# Side-chain replacements in a nanobody against a Lactobacillus LytTR family protein

The surface covered by the nanobody combined strand, loop and helical segments of a LytTR family DNA-binding domain-containing protein from Lactobacillus. It presented aliphatic and aromatic side chains alongside polar and charged ones. All structures and binding effects described here were computed, and none of the nanobodies was made or assayed.

Target sequence, possibly a single domain of the protein: MIPVKYQDIYSLEVASRETNIYTENQQFSYHDRLSNMKANLPNYFIEASRSAIFNFNYIDHLELLDNWLIDVVLTNNYRIQISRRNIRNLKERLGI

Starting nanobody, numbered sequentially rather than by an antibody scheme: EVQLVESGGGLVQAGGSLRLSCVASGITFSNYPMAWYRQPPGNERDWVATILRRGTFYADSVKGRFTVSRDNAKNTLYLQMNSLEPEDTATYYCWDFGSDIWGQGTLVTVSS

Predicted starting complex, target first:
Amino acid sequence: MIPVKYQDIYSLEVASRETNIYTENQQFSYHDRLSNMKANLPNYFIEASRSAIFNFNYIDHLELLDNWLIDVVLTNNYRIQISRRNIRNLKERLGI
Amino acid sequence: EVQLVESGGGLVQAGGSLRLSCVASGITFSNYPMAWYRQPPGNERDWVATILRRGTFYADSVKGRFTVSRDNAKNTLYLQMNSLEPEDTATYYCWDFGSDIWGQGTLVTVSS
Repeated sequence: MIPVKYQDIYSLEVASRETNIYTENQQFSYHDRLSNMKANLPNYFIEASRSAIFNFNYIDHLELLDNWLIDVVLTNNYRIQISRRNIRNLKERLGI
Repeated sequence: EVQLVESGGGLVQAGGSLRLSCVASGITFSNYPMAWYRQPPGNERDWVATILRRGTFYADSVKGRFTVSRDNAKNTLYLQMNSLEPEDTATYYCWDFGSDIWGQGTLVTVSS
């Protein structure tokens, strides 16, 4: 169904009526909404915003921004902005 | 099958040091987020430290005294605990964020 293994997915992002799936080195478009796919994702996927979900295993580091905002930088150097409503959940998952 | 096994706990006097180990099997956890938690007797589990590929984070109560590290060749997570206090008495657990798996824990008792 999805053209890659879940464990190889770094992040998923909304792209119009499709979902962009990012791996270490590649990007794929998939004909489904991110909201529909979310229910089937393994528990190591974390919502960053209404438009983006990322794989916790590939966190390289966090960048603390002004106004207590956080960006997550993945090991493929892709940057994920964490929406304000999702910062508490991210901190709880990291234990911080 | 992912398993985490903690070791290195024991009885130590206040001011002493211990190094805890957590060996993973069934997964190579190199560079993955990992954490240490502890559960004092009769209390809830508290976060202690988190390690990412780049970066470490510590609870305020342990900063400057505890150091989390890992040895990828041995697939092992460590917690170096220095200047131990009686309040550090707890069962210590390692946790793999990706698999959401806990170990069985290792007991640390700090006597005054």

In the starting model, CDR1 residues Tyr32 and Pro33 lay against target Asn57. In CDR2, Arg53 and Arg54 formed salt bridges with target Asp60, Leu52 met Ile59, and Phe57 covered Leu62 and Ile96. Phe97 of CDR3 rested on target Phe56, Arg93 and Leu94. Each mutant was built on and compared with the reference, the best design up to that point.

## Tyr32Phe

Tyr32Phe left predicted affinity about the same and was not retained. This CDR1 ring lay against target Asn57 with or without its hydroxyl, suggesting that the group contributed little.

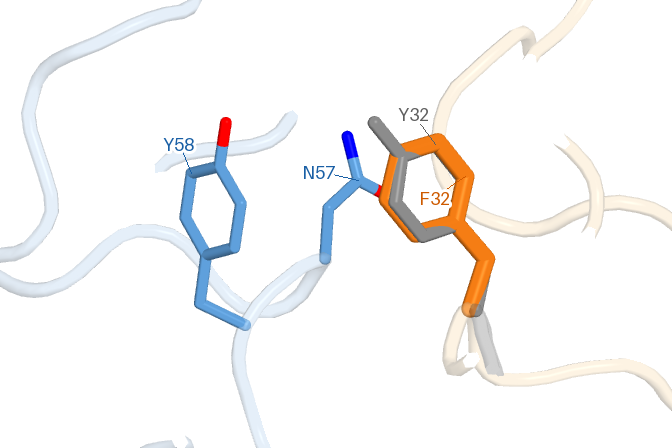
Tyr32Phe beside target Asn57 and Tyr58, with the old side chain gray, the new one orange and target residues blue. Dashes in these pictures mark polar contacts in a single prediction; only those that persist from model to model count as bonds in the text.

## Arg53Lys/Phe97Tyr

With Arg53Lys/Phe97Tyr, predicted affinity fell sharply, and the reference stood. Arg53 had paired with target Asp60, and Phe97 had contacted Phe56, Arg93 and Leu94, but the mutant could not be placed reliably. A hydroxyl may be unwelcome at the largely nonpolar site of residue 97, although the replacements were not separated.

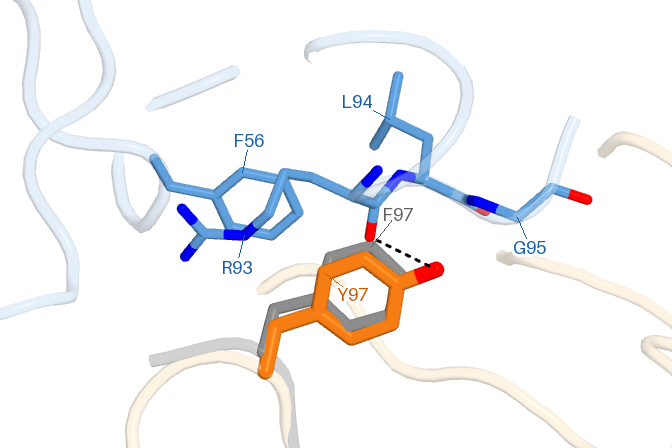
Phe97Tyr with target Phe56, Arg93, Leu94 and Gly95.

## Arg53Gly/Gly55Ser

Arg53Gly/Gly55Ser was expected to help binding and became the reference. Gly53 gave up the salt bridge and only grazed target Ile59 and Asp60. Ser55, unlike the glycine before it, lay against target His61 and hydrogen-bonded to the Leu62 backbone.

Elsewhere, binder Phe29 gained contact with target Gln7, Tyr44 and Asn57, while binder Tyr32 and Leu52 drew back from Asn57 and Ile59, respectively. The new interactions may have outweighed those lost, but neither replacement could be credited alone.

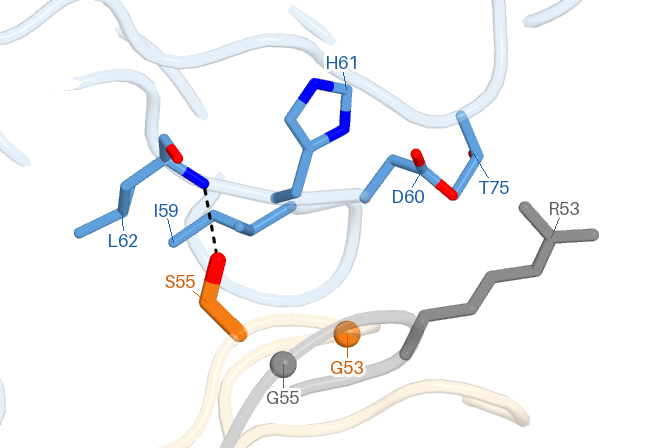
Arg53Gly/Gly55Ser with target Ile59, Asp60, His61 and Leu62.

## Phe29Tyr/Phe57Asn

Predicted affinity dropped steeply for Phe29Tyr/Phe57Asn, which was discarded. In CDR1, Tyr29 stayed on target Asn57 and Tyr58 but exchanged packing against Gln7 and Tyr44 for a hydrogen bond to the Gln7 backbone. In CDR2, the new asparagine kept target Ile96 but lost Leu62. Binder Thr50 also gained a hydrogen bond to the target Gly95 backbone, yet the added polar contacts apparently could not replace aromatic packing.

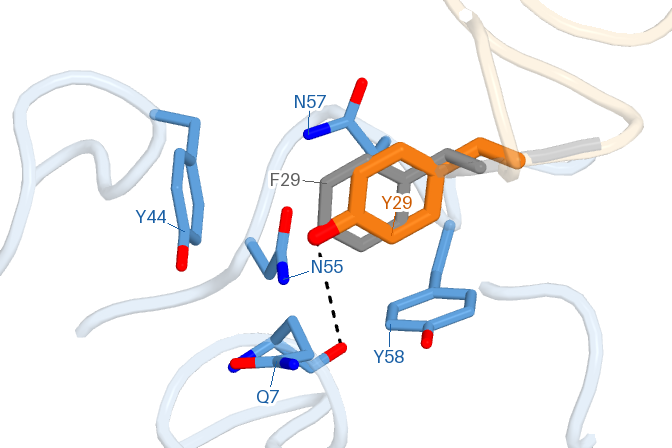
Phe29Tyr with target Gln7, Tyr44, Asn57 and Tyr58.

## Gly53Lys/Phe97Tyr

Gly53Lys/Phe97Tyr was expected to hurt binding severely and was set aside. Lysine could in principle have restored a charge pair with target Asp60, but no dependable binding geometry emerged. Both mutants carrying Lys53 and Tyr97 thus fared badly, leaving it unresolved whether the lysine or the hydroxyl near target Phe56 and Leu94 was responsible.

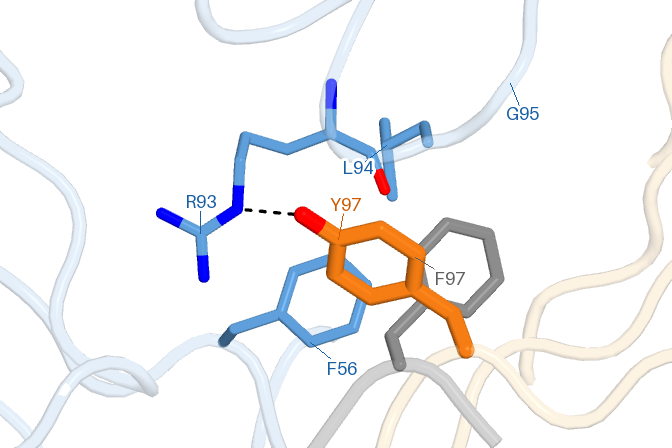
Phe97Tyr beside target Phe56, Arg93, Leu94 and Gly95.

## Ser55Ile/Gly98Val

Ser55Ile/Gly98Val caused a large fall in predicted affinity and was not kept. The mutant's position on the target was uncertain. Isoleucine lacked the hydroxyl with which Ser55 could bond to the target Leu62 backbone, and valine added branched bulk where Gly98 of CDR3 had just brushed Asn43 and Phe56. Either could have disturbed the fit.

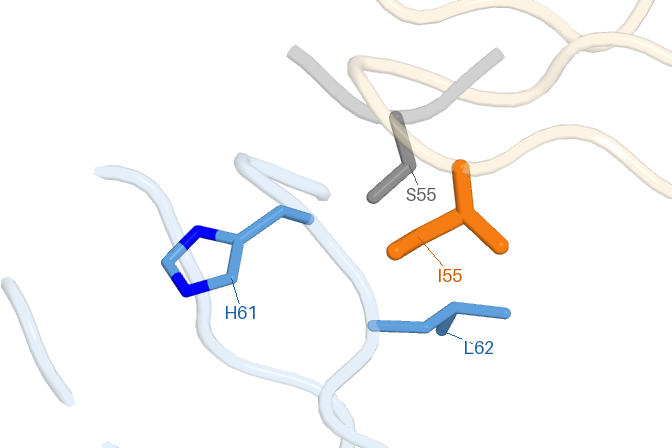
Ser55Ile with target His61 and Leu62.

## Tyr32Phe on the Gly53/Ser55 background

On this background, Tyr32Phe raised predicted affinity and was carried forward. Both rings made only glancing contact with target Asn57, so the contacts did not explain the gain. The same replacement had been neutral earlier, suggesting that its effect depended on the surrounding loops.

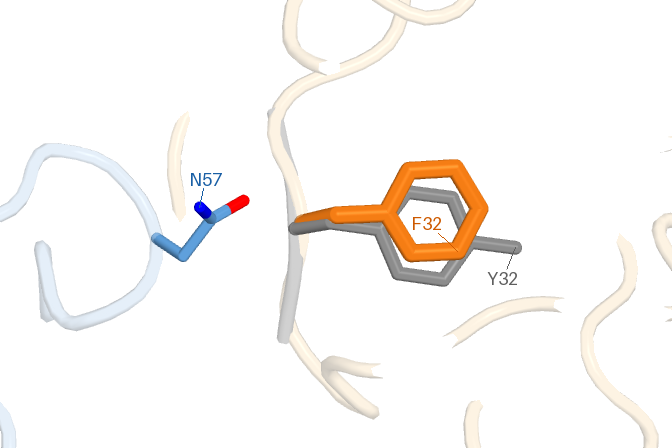
Tyr32Phe beside target Asn57.

## Phe29Leu/Ser55Gly

Predicted affinity was far lower for Phe29Leu/Ser55Gly, leaving the reference unchanged. The replacements removed the ring that had spanned target Gln7, Tyr44, Asn57 and Tyr58, and the serine that had engaged His61 and Leu62. No reliable complex was obtained, perhaps because CDR1 and CDR2 lost support together.

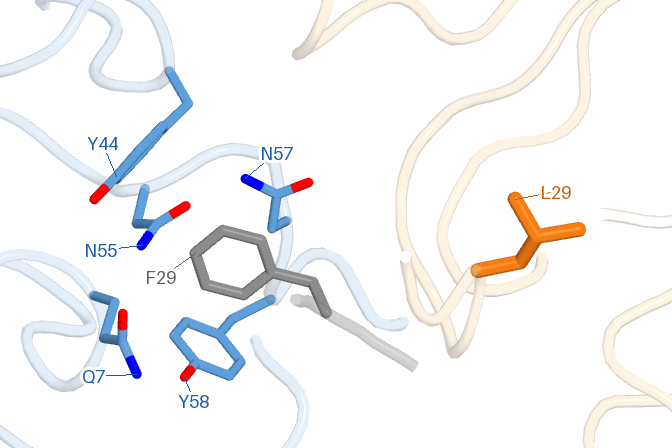
Phe29Leu, laid onto the earlier design's pose, with target Gln7, Tyr44, Asn57 and Tyr58.

## Gly98Ser

Gly98Ser made no appreciable difference to predicted affinity and was not adopted. Both residues hydrogen-bonded to target Asn43 through their own backbone, an interaction that required no side chain.

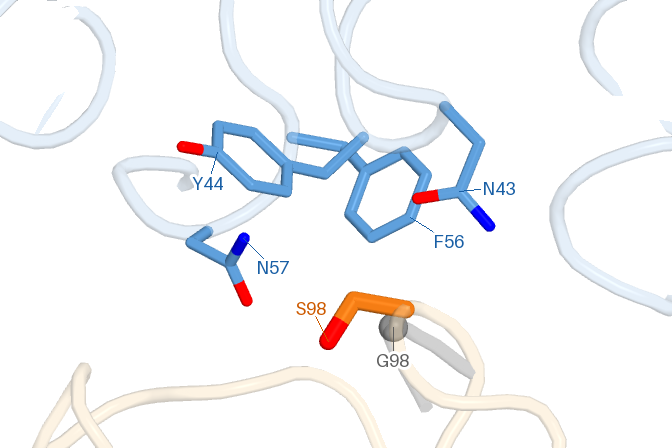
Gly98Ser with target Asn43, Tyr44, Phe56 and Asn57.

## Gly53Val/Arg54Glu

Gly53Val/Arg54Glu was expected to hurt greatly and was rejected. Arg54 had held target Asp60 through a salt bridge and a backbone-to-backbone hydrogen bond, while also bonding to and lying against His61. The mutant had no well-defined placement. Repulsion between glutamate and Asp60 was a plausible cause, although valine might also have strained the loop.

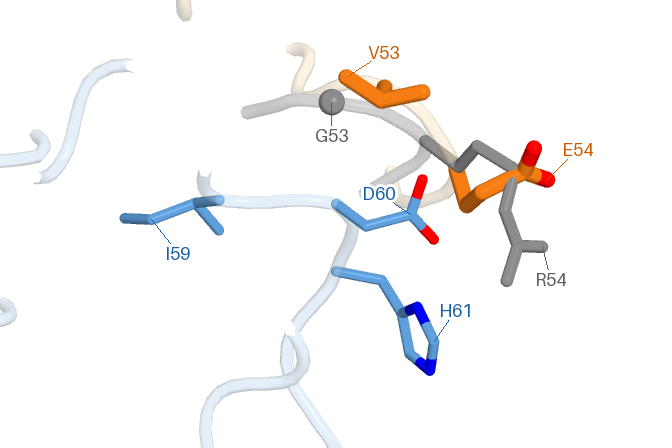
Gly53Val/Arg54Glu with target Ile59, Asp60 and His61.

## Leu52Asn

Leu52Asn sharply lowered predicted affinity and was dropped. In the reference, this CDR2 leucine sat among target Leu62, Leu94 and Ile96, whereas the mutant could not be positioned with confidence. A polar amide was probably a poor partner for that aliphatic cluster.

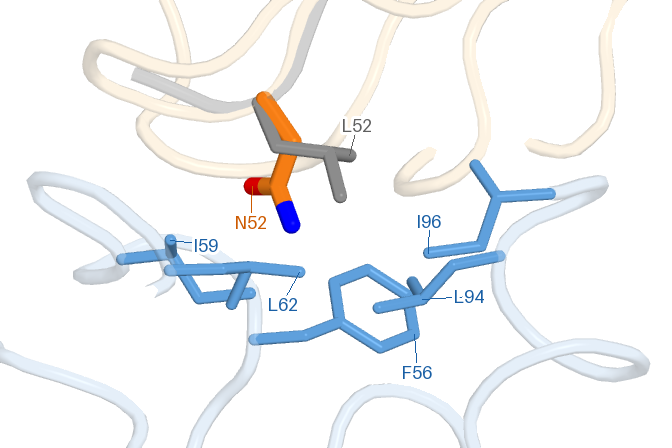
Leu52Asn, laid onto the earlier design's pose, with target Phe56, Ile59, Leu62, Leu94 and Ile96.

## Leu52Met

Leu52Met also brought a large fall in predicted affinity, so leucine stayed. Methionine kept the contacts with target Leu62, Leu94 and Ile96 and additionally reached Ile59, so lost contact was not the explanation. Taken with the asparagine result, this suggested a need for leucine's branched shape as well as its hydrophobicity.

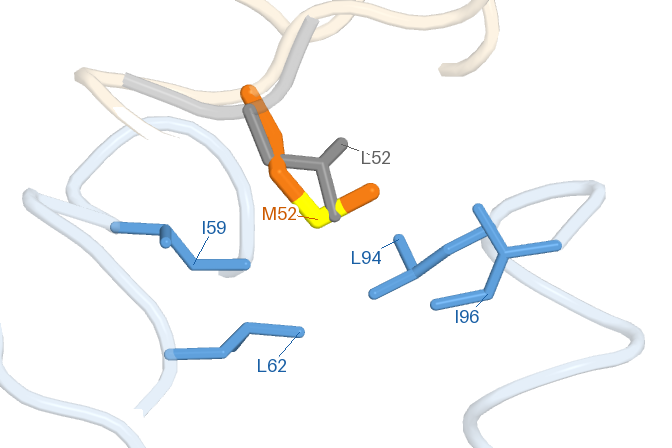
Leu52Met with target Ile59, Leu62, Leu94 and Ile96.

## Gly98Ser/Ser99Asn

Predicted affinity rose with Gly98Ser/Ser99Asn, and this CDR3 mutant became the reference. Residue 98 exchanged its backbone hydrogen bond to target Asn43 for a hydrogen bond to Asn57, while residue 99 made no persistent contact before or after. Because Gly98Ser alone had been neutral, Asn99 appeared to matter, alone or with Ser98, perhaps by reshaping the loop.

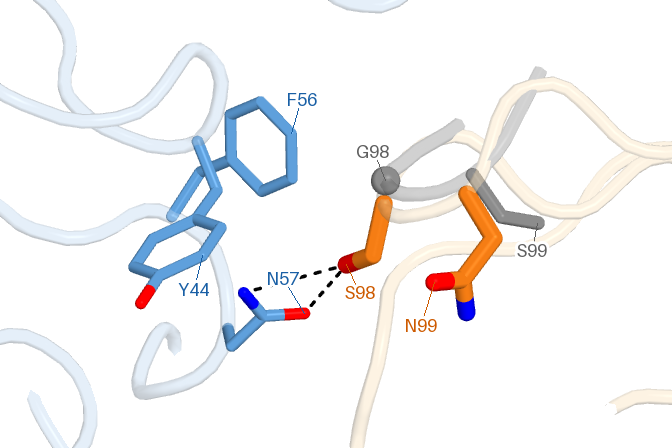
Gly98Ser/Ser99Asn with target Tyr44, Phe56 and Asn57.

## Phe29Leu

On its own, Phe29Leu was expected to hurt and was not retained. Leucine maintained none of the ring's contacts with target Gln7, Tyr44, Asn57 and Tyr58. Binder Thr28 also lost target Gln7, binder Asn31 its hydrogen bond to the Ile59 backbone, and binder Phe97 its contact with Gly95. The ring therefore seemed to steady more than its immediate surroundings.

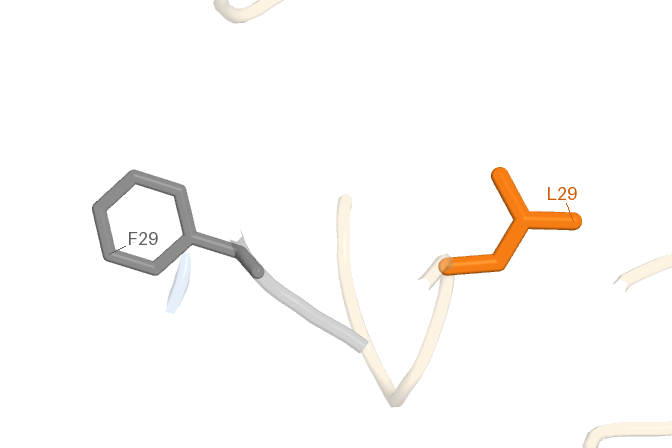
Phe29Leu, with the old binder laid onto the new pose and no target residue close enough to be drawn.

## Leu52Met on the Ser98/Asn99 background

Leu52Met again lowered predicted affinity steeply and was discarded. As before, methionine added target Ile59 to leucine's partners. Framework Trp47 gained contact with target Ile96, but binder Thr50 lost its hydrogen bond to the Gly95 backbone, possibly because the longer side chain shifted the local fit.

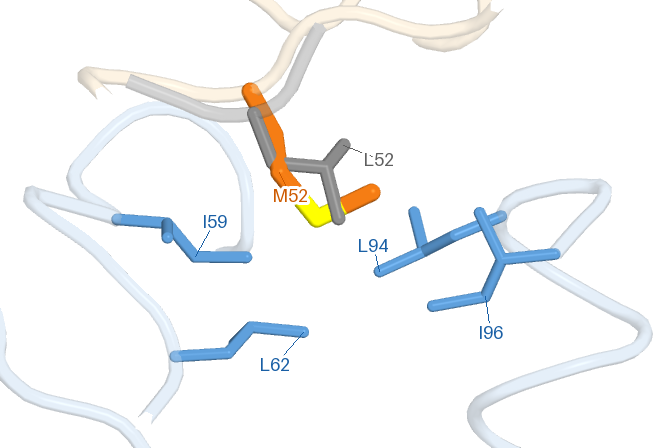
Leu52Met among target Ile59, Leu62, Leu94 and Ile96.

## Asp100Ser

Asp100Ser was expected to help and entered the reference. Neither residue at this CDR3 position touched the target consistently, so the contacts offered no explanation. An indirect effect of removing the negative charge was possible.

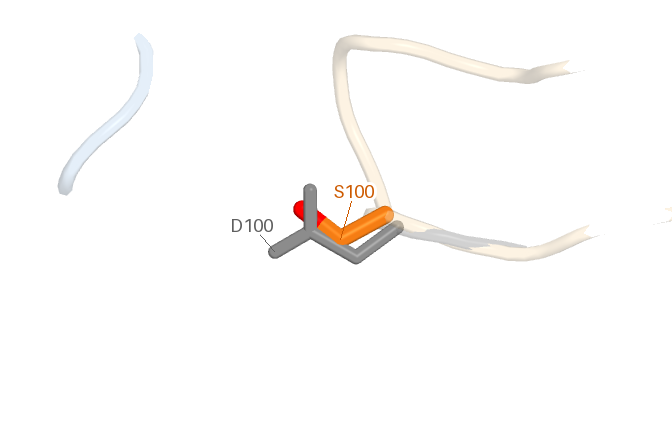
Asp100Ser, with no target residue close enough to be drawn.

## Phe57Tyr

For Phe57Tyr, predicted affinity fell far below that of the reference, and phenylalanine was kept. The ring still covered target Leu62 and Ile96, and binder Trp47 gained contact with Ile96, but binder Asn31 lost its hydrogen bond to the Ile59 backbone. Accommodating a hydroxyl beside this nonpolar patch may have displaced the binder.

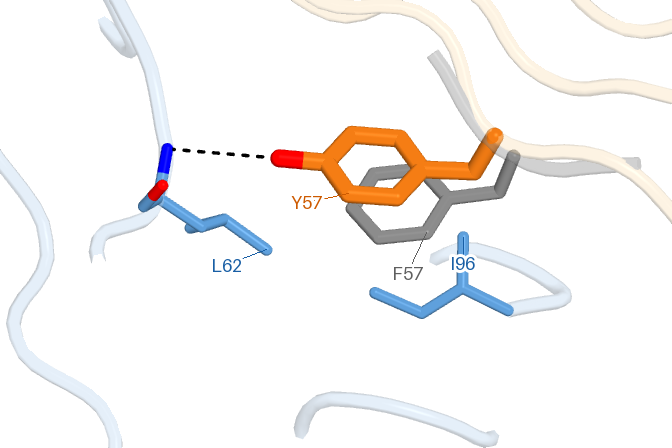
Phe57Tyr with target Leu62 and Ile96.

## The resulting design and the preferences of the target

The best design was Tyr32Phe/Arg53Gly/Gly55Ser/Gly98Ser/Ser99Asn/Asp100Ser. Its predicted affinity was far above that of the starting nanobody, and its interface was modelled with confidence.

Final sequence: EVQLVESGGGLVQAGGSLRLSCVASGITFSNFPMAWYRQPPGNERDWVATILGRSTFYADSVKGRFTVSRDNAKNTLYLQMNSLEPEDTATYYCWDFSNSIWGQGTLVTVSS

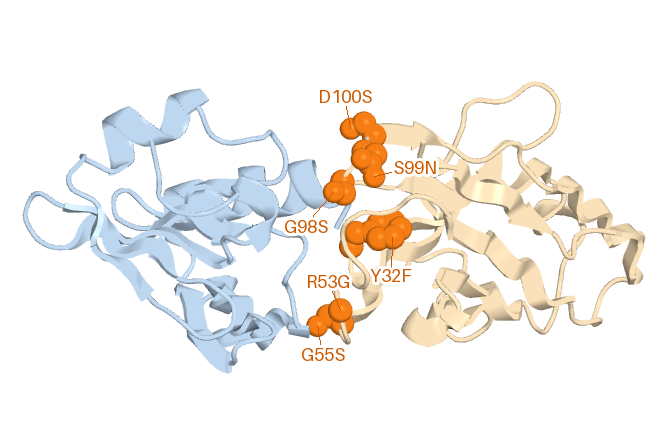
The final complex, with the target pale blue, the binder pale orange and side chains that differ from the start as orange spheres.

The predictions favored a binder with closely fitted nonpolar side chains: Leu52 and Phe57 over target Leu62 and Ile96, Phe97 against target Phe56 and Leu94, and Phe29 across target Gln7, Tyr44, Asn57 and Tyr58. Around these, the preferred design paired Arg54 with target Asp60 and His61, bonded Ser98 to target Asn57, and used Asn31, Thr50 and Ser55 to hydrogen-bond to the target backbone. Support for Arg54, Ser55 and Phe97 came only from double replacements, and Asn31 and Thr50 were never varied.

A positive charge at binder position 53 was dispensable, and Phe32, Asn99 and Ser100 were favored in context despite little or no direct contact. The predictions argued against asparagine or methionine at 52, leucine at 29 and an added hydroxyl at 57, and, less certainly, against an acidic residue at 54, loss of serine at 55 or tyrosine at 97.